# Designing a nanobody against an MPN domain-containing protein

The target is an MPN domain-containing protein from Spirochaetota.

Target sequence: MTEYNNKTIFLPQQIYDKIREAAERELPDEACGYLAGQDDTITDIIPMTNCDHSPEHFSFDPHEQFAAARAARKNGQELIAVYHSHPASPAKMSDEDIKLAADKNIIYIIYSVSENRLGAFKIGDQSVIMEINIIIR

Starting nanobody, numbered sequentially along the chain: QVQLVETGGGLVQAGGSLRLSCATSGFTFGQNIMGWYRQAPGKERELVASIFNDGEIEYADSVKGRFTISRDNAKNTISLEMNSLKPDDTAVYYCNIEILMFSVRENWGQGTQVTVSS

Here is the predicted structure of the unmutated complex.
């Protein structure tokens, strides 16, 4: 069950463009990474290696993941979102995405190559999926 | 909720040795990294050594060859052997665990004082 949340996240156009470029470059595999910033505003992108090398799922190298967290903290930022691309499916959390999305403390941003669309989601209490408003500027 | 308790700090003469230990409780789950950080008066907290649960280790340049981190996954403990101690090693030493979910959560101990006199 998907619920709506009134929270809004701001994504700069240049970072959205970088997500799209990465998604195209990594085809047929999913692109993935972190988006860093402060509060509701994303200011940086940290591309990550998709260790699954798969068009349908992704995972992070734990060493890359730790390095990303350290880099964000050093710059006075936090990891606001994890992004990944769907080469051929909608900008929605798939059943597989939901199984893997145990973390309630991060926003999931999905870019669909086939739809040229972006969606943002968060895991709420009792694993309810909440759609997050995202504004590209 | 993870709790971290440091032991083994104290006063030691330059050139001496200390062994720090860190016990965890409430610890559960998969990929994580444990480590030691230190903070001297007026300075920012800095990484000293870290160790992944797969055994891979990183050291700060200032302690390489002198300090050794080790980890016992069965006992949920890490240790730091500190040899050839210098006055510049004087700091509060903190145990840390980073739990590698997507959000990368940190948990910190309360710290143990290490004082190295000349």

All structures and outcomes here are computed predictions, plausible but not measured.

## 1. Mutant I33V

Ile33, in the binder's CDR1, rests against target Phe66. The binder bearing I33V is predicted to outperform the starting nanobody and becomes the working design. Val33 still touches Phe66, so the contacts do not explain the gain; the smaller hydrophobic side chain may simply fit better.

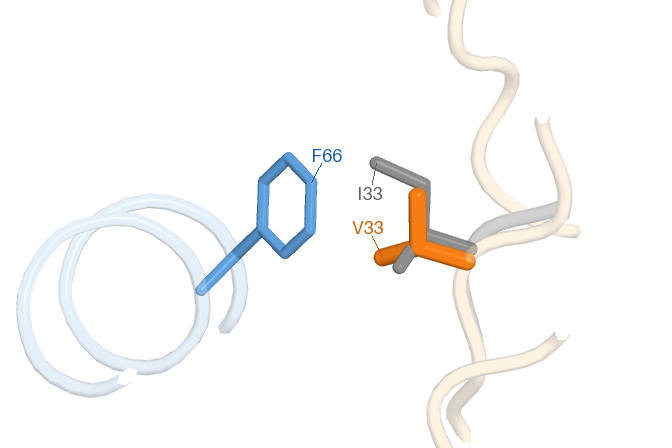
I33V beside target Phe66, with the old side chain in gray, the new one in orange and the target in blue. Throughout, dashed lines are the polar contacts of just the one model drawn; the text counts only contacts that most of the models share.

## 2. Mutant M101T, E106R

In CDR3, Met101 touches target Ala102 and Asp103 and makes a backbone hydrogen bond to Gln65, while Glu106 forms a salt bridge with target Arg73. This double mutant is predicted to bind more tightly than the working design, and both mutations are carried forward.

Thr101 keeps the backbone bond and adds a hydrogen bond to target Asp103. Arg106 lies against target Arg73, bringing like charges together. The new hydrogen bond may outweigh that repulsion, but neither mutation is tested alone.

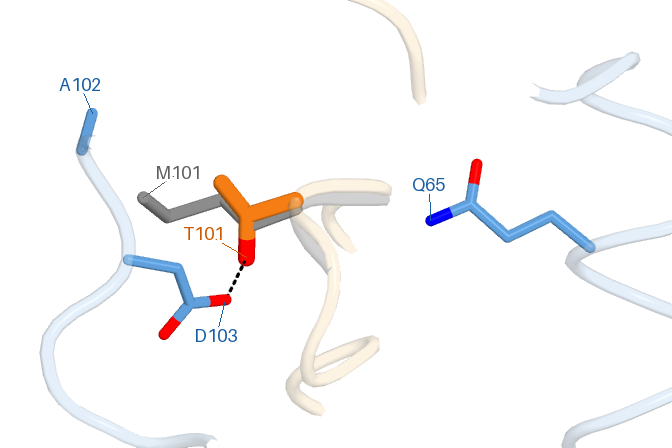
M101T with target Gln65, Ala102 and Asp103.

## 3. Mutant F102H

Phe102 of CDR3 sits among target Phe58, Phe60, Val82, Ile106 and Tyr108, with backbone hydrogen bonds to Tyr34 and Asp103. With F102H, the modelled interaction keeps about the same strength, and the working design stays as it is.

His102 retains the backbone bonds, loses target Phe58 and Ile106, and hydrogen-bonds to Tyr108. The polar ring probably makes up for the hydrophobic contact it gives away.

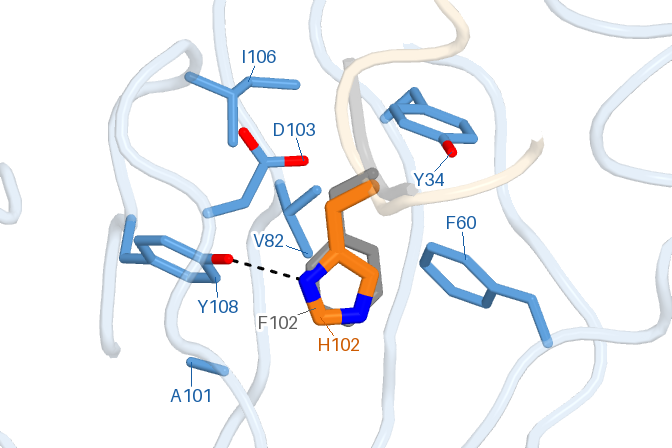
F102H among target residues including Phe60, Val82, Ile106 and Tyr108.

## 4. Mutant E98D

Glu98 of CDR3 lies against target Phe66 and forms a salt bridge with Arg73. The prediction for E98D: a worse binder, which is set aside.

Asp98 still touches Phe66, and binder Leu47 gains contact with target Arg70, but the salt bridge is gone. Aspartate has the same charge and one methylene fewer, so reach seems to matter.

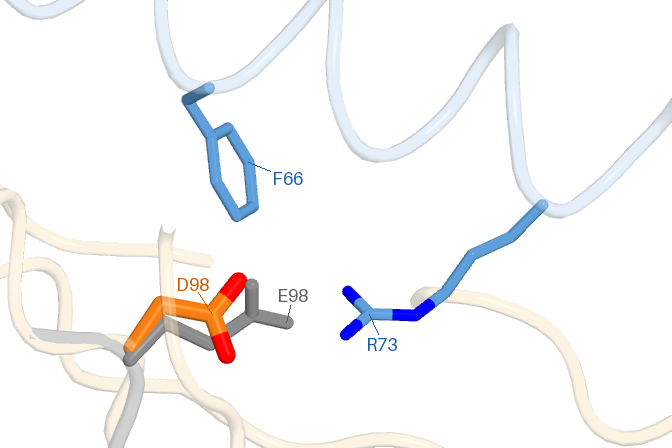
E98D with target Phe66 and Arg73.

## 5. Mutant L100H

Leu100 of CDR3 contacts target Pro62. The expectation is that L100H greatly weakens binding, so leucine stays.

His100 touches target Gln65 and Phe66 instead. Binder Ser50 loses contact with Phe66, and binder Val104 loses its backbone hydrogen bond to target Arg73. A flat, polar ring may fit this hydrophobic spot poorly and displace its neighbors.

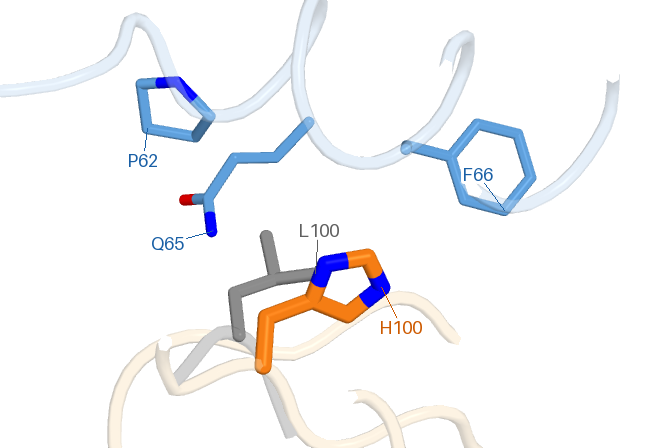
L100H with target Pro62, Gln65 and Phe66.

## 6. Mutant Q31W, E98R

Gln31 of CDR1 touches target Pro62, and binder Glu98 pairs with target Arg73. The binder bearing Q31W and E98R is predicted to fall far short of the working design and is dropped.

Trp31 still touches Pro62, while Arg98 puts a positive charge beside Arg73. Binder Val104 loses its backbone bond to Arg73, although binder Arg105 gains a hydrogen bond to target Asn105. Charge repulsion is a plausible cause, but the tryptophan may contribute.

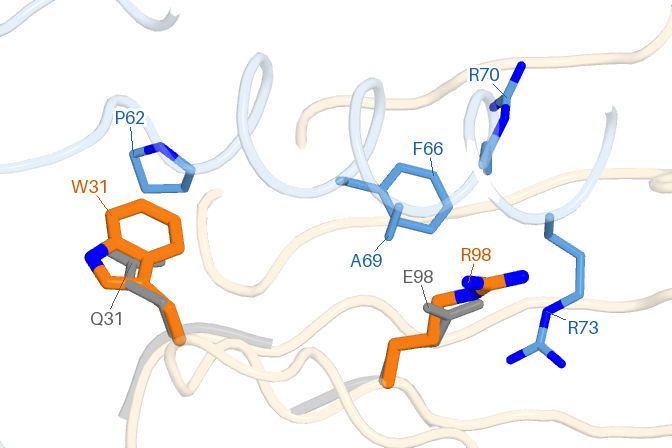
E98R and Q31W with target residues including Pro62, Phe66 and Arg73.

## 7. Mutant E58D, E98N, T101V, S103A

Binder Glu58, in CDR2, and Glu98 form salt bridges with target Arg70 and Arg73, respectively. Binder Thr101 and Ser103 both hydrogen-bond to target Asp103. Taken together, these mutations are expected to leave binding far weaker, and none is kept.

The model cannot place this binder reliably. Removing two hydroxyls and a charge probably costs polar contacts, though no single mutation can be blamed.

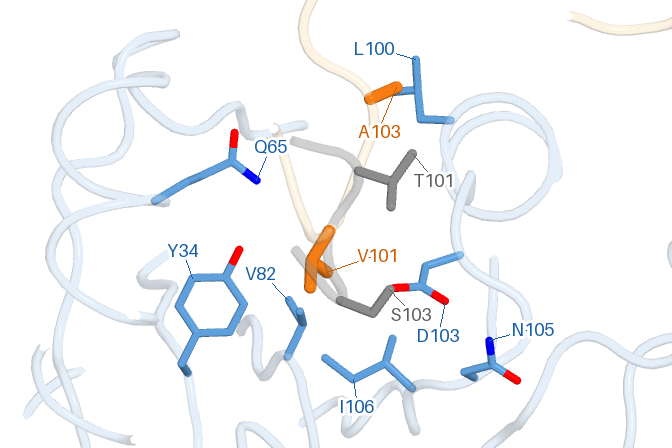
T101V and S103A with target residues including Gln65, Asp103 and Asn105.

## 8. Mutant F52S, E58K, E98I, V104Q

Phe52 of CDR2 covers target Pro62, His63 and Phe66, and binder Glu58 and Glu98 pair with target arginines. Val104 of CDR3 touches target Gln65 and Ala69 and makes a backbone bond to Arg73. The computed interaction loses much of its strength, so the working design stands.

No dependable binding geometry emerges. Losing an aromatic ring and both acids plausibly undermines hydrophobic and charge complementarity at once.

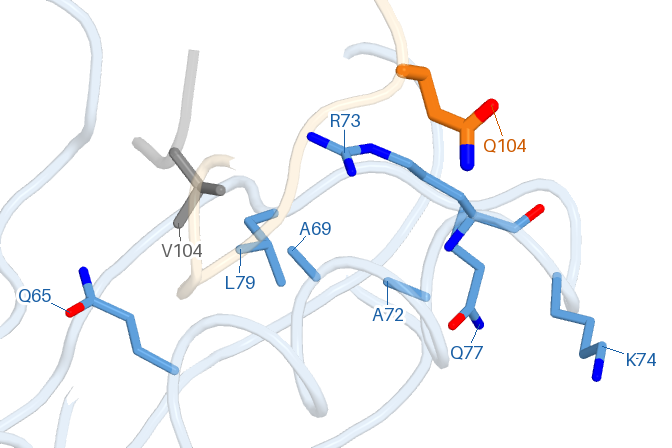
V104Q laid onto the earlier design's pose, with target residues including Gln65, Ala69 and Arg73.

## 9. Mutant E98D, F102Q

Binder Glu98 reaches target Arg73, while binder Phe102 fills the pocket around target Phe60, Val82 and Tyr108. E98D with F102Q: a far worse predicted binder, not carried forward.

Its position on the target is uncertain. E98D alone does less harm, which suggests that flexible glutamine replaces the ring less well than histidine does.

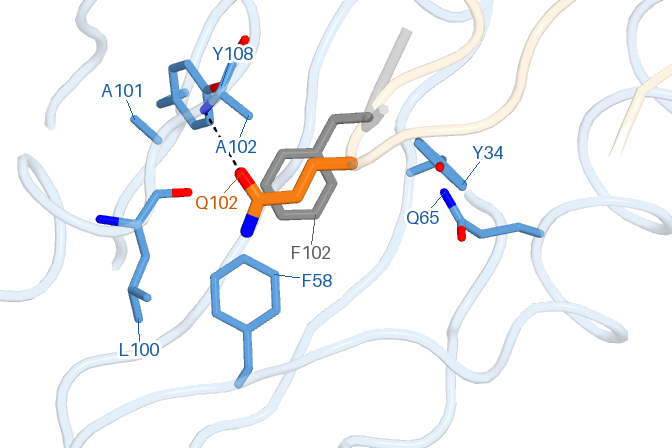
F102Q with target residues including Tyr34, Phe58 and Tyr108.

## 10. Mutant F29S, S50P, E56R, F102H

Phe29 of CDR1 has no consistent target contact. In CDR2, Ser50 touches target Phe66 and Glu56 touches target His63, while Phe102 of CDR3 occupies its pocket. The prediction is that these mutations strengthen binding, and all four enter the working design.

Ser29 makes no lasting contact, Pro50 rests on Phe66, Arg56 hydrogen-bonds to His63, and His102 again bonds to target Tyr108. Framework Leu47 now meets target Phe66 and Arg70, while binder Glu58 loses its salt bridge. Since F102H alone is about neutral, the gain probably involves the other mutations, whose shares cannot be separated.

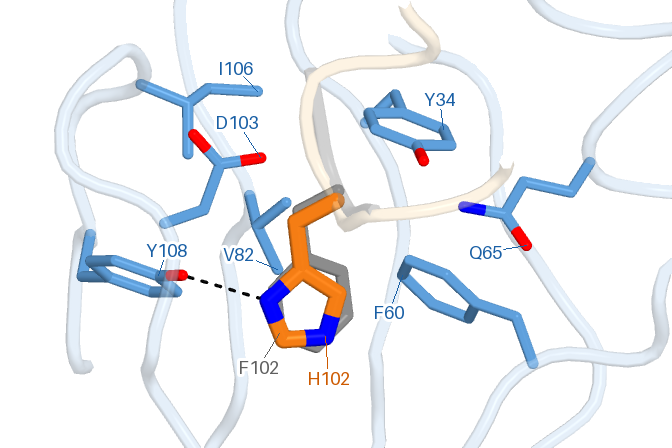
F102H with target residues including Tyr34, Phe60, Asp103 and Tyr108.

## 11. Mutant R105G

Arg105 of CDR3 only grazes target Asn105. The binder bearing R105G is predicted to underperform the working design by a wide margin and is discarded.

It has no reliable modelled placement, and so faint a contact does not explain the loss. Glycine may make the loop too flexible to hold its shape.

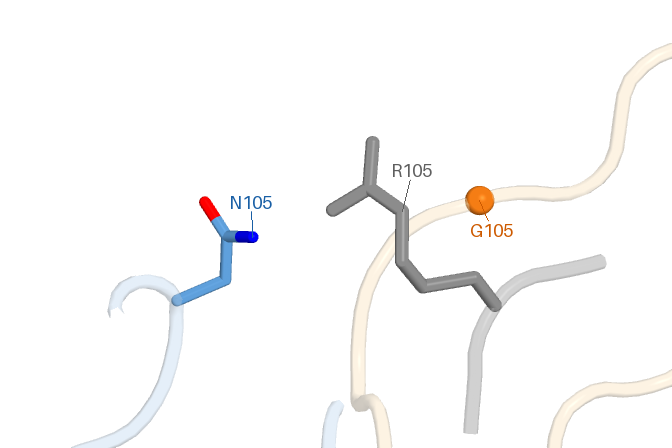
R105G laid onto the earlier design's pose, beside target Asn105.

## 12. Mutant R56N, E98P, T101E, R105Y

Binder Arg56 bonds to target His63, Glu98 to target Arg73, and Thr101 to target Gln65 and Asp103; binder Arg105 brushes target Asn105. This mutant is expected to bind far less tightly than the working design and is not adopted.

Its contacts cannot be assigned with confidence. Pro98 removes the acid and may distort CDR3, and Glu101 could repel target Asp103, but the effects are confounded.

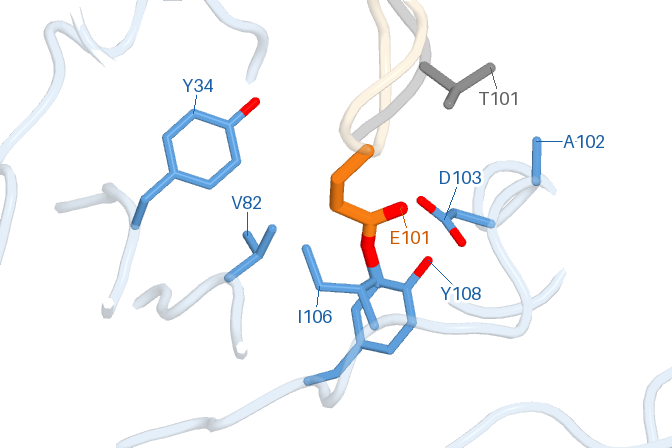
T101E with target residues including Tyr34, Ala102 and Asp103.

## 13. Mutant R105K

Binder Arg105 makes only glancing contact with target Asn105. With R105K, the predicted interaction roughly keeps its strength, and arginine is retained.

Lys105 touches Asn105 just as lightly. Given the glycine result, a long, positive side chain may support the loop more than it grips the target.

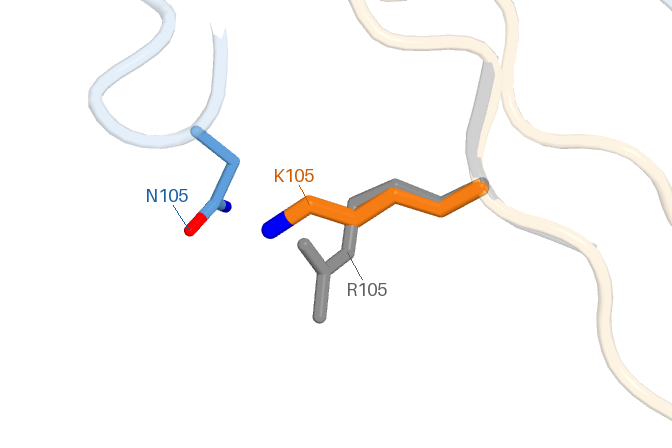
R105K beside target Asn105.

## 14. Mutant V33S

Val33 of CDR1 lies against target Phe66. The computed verdict on V33S: a much worse binder, so valine stays.

The model finds no convincing arrangement for the complex. Valine is predicted to improve on isoleucine, but serine is probably too small and polar to cover the aromatic ring.

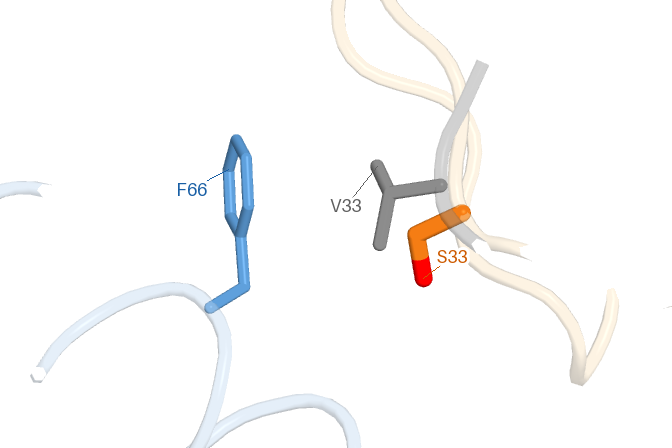
V33S laid onto the earlier design's pose, beside target Phe66.

## 15. Mutant E58T

Glu58 of CDR2 now only skims target His63. The expectation is that E58T leaves binding about unchanged, and the working design keeps glutamate.

Thr58 has no persistent target contact, suggesting that this position contributes little in the current design.

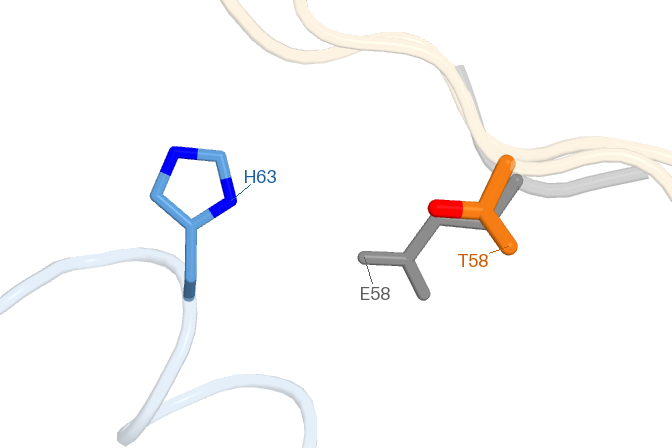
E58T beside target His63.

## What this target wants from a binder

The best design is mutant 10, predicted to bind far better than the starting nanobody. It carries F29S, I33V, S50P, E56R, M101T, F102H and E106R.

Final sequence: QVQLVETGGGLVQAGGSLRLSCATSGFTSGQNVMGWYRQAPGKERELVAPIFNDGRIEYADSVKGRFTISRDNAKNTISLEMNSLKPDDTAVYYCNIEILTHSVRRNWGQGTQVTVSS

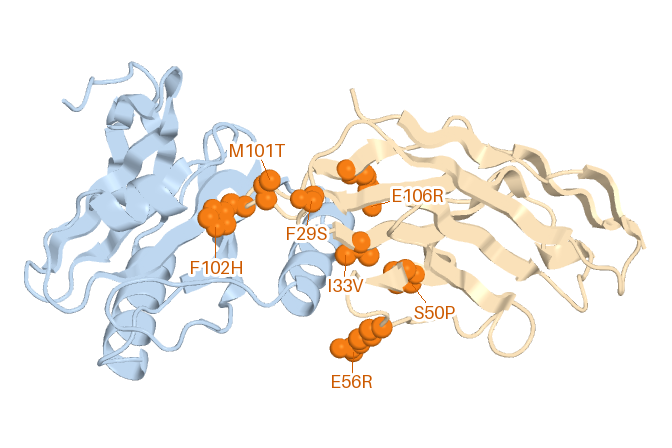
The final complex, with the target in pale blue, the binder in pale orange and side chains that differ from the start as orange spheres.

The predictions favor hydrophobic cover for target Pro62 and Phe66, supplied by binder Val33, Leu47, Pro50, Phe52 and Leu100. Along the same target helix, they favor glutamate at binder position 98, long enough to reach target Arg73. Binder Arg56 and Val104 add hydrogen bonds to this helix, though neither is tested alone.

In the target pocket lined by Phe60, Val82 and Tyr108, they favor a ring at binder position 102, either phenylalanine or histidine. The flanking hydroxyls of binder Thr101 and Ser103 appear to suit target Asp103, and binder position 105 accepts arginine or lysine.

The predictions argue against serine at binder position 33, histidine at 100, glycine at 105, and shortening the acid at 98. Neutralizing or reversing that charge also looks unfavorable, though that evidence comes only from combined mutations.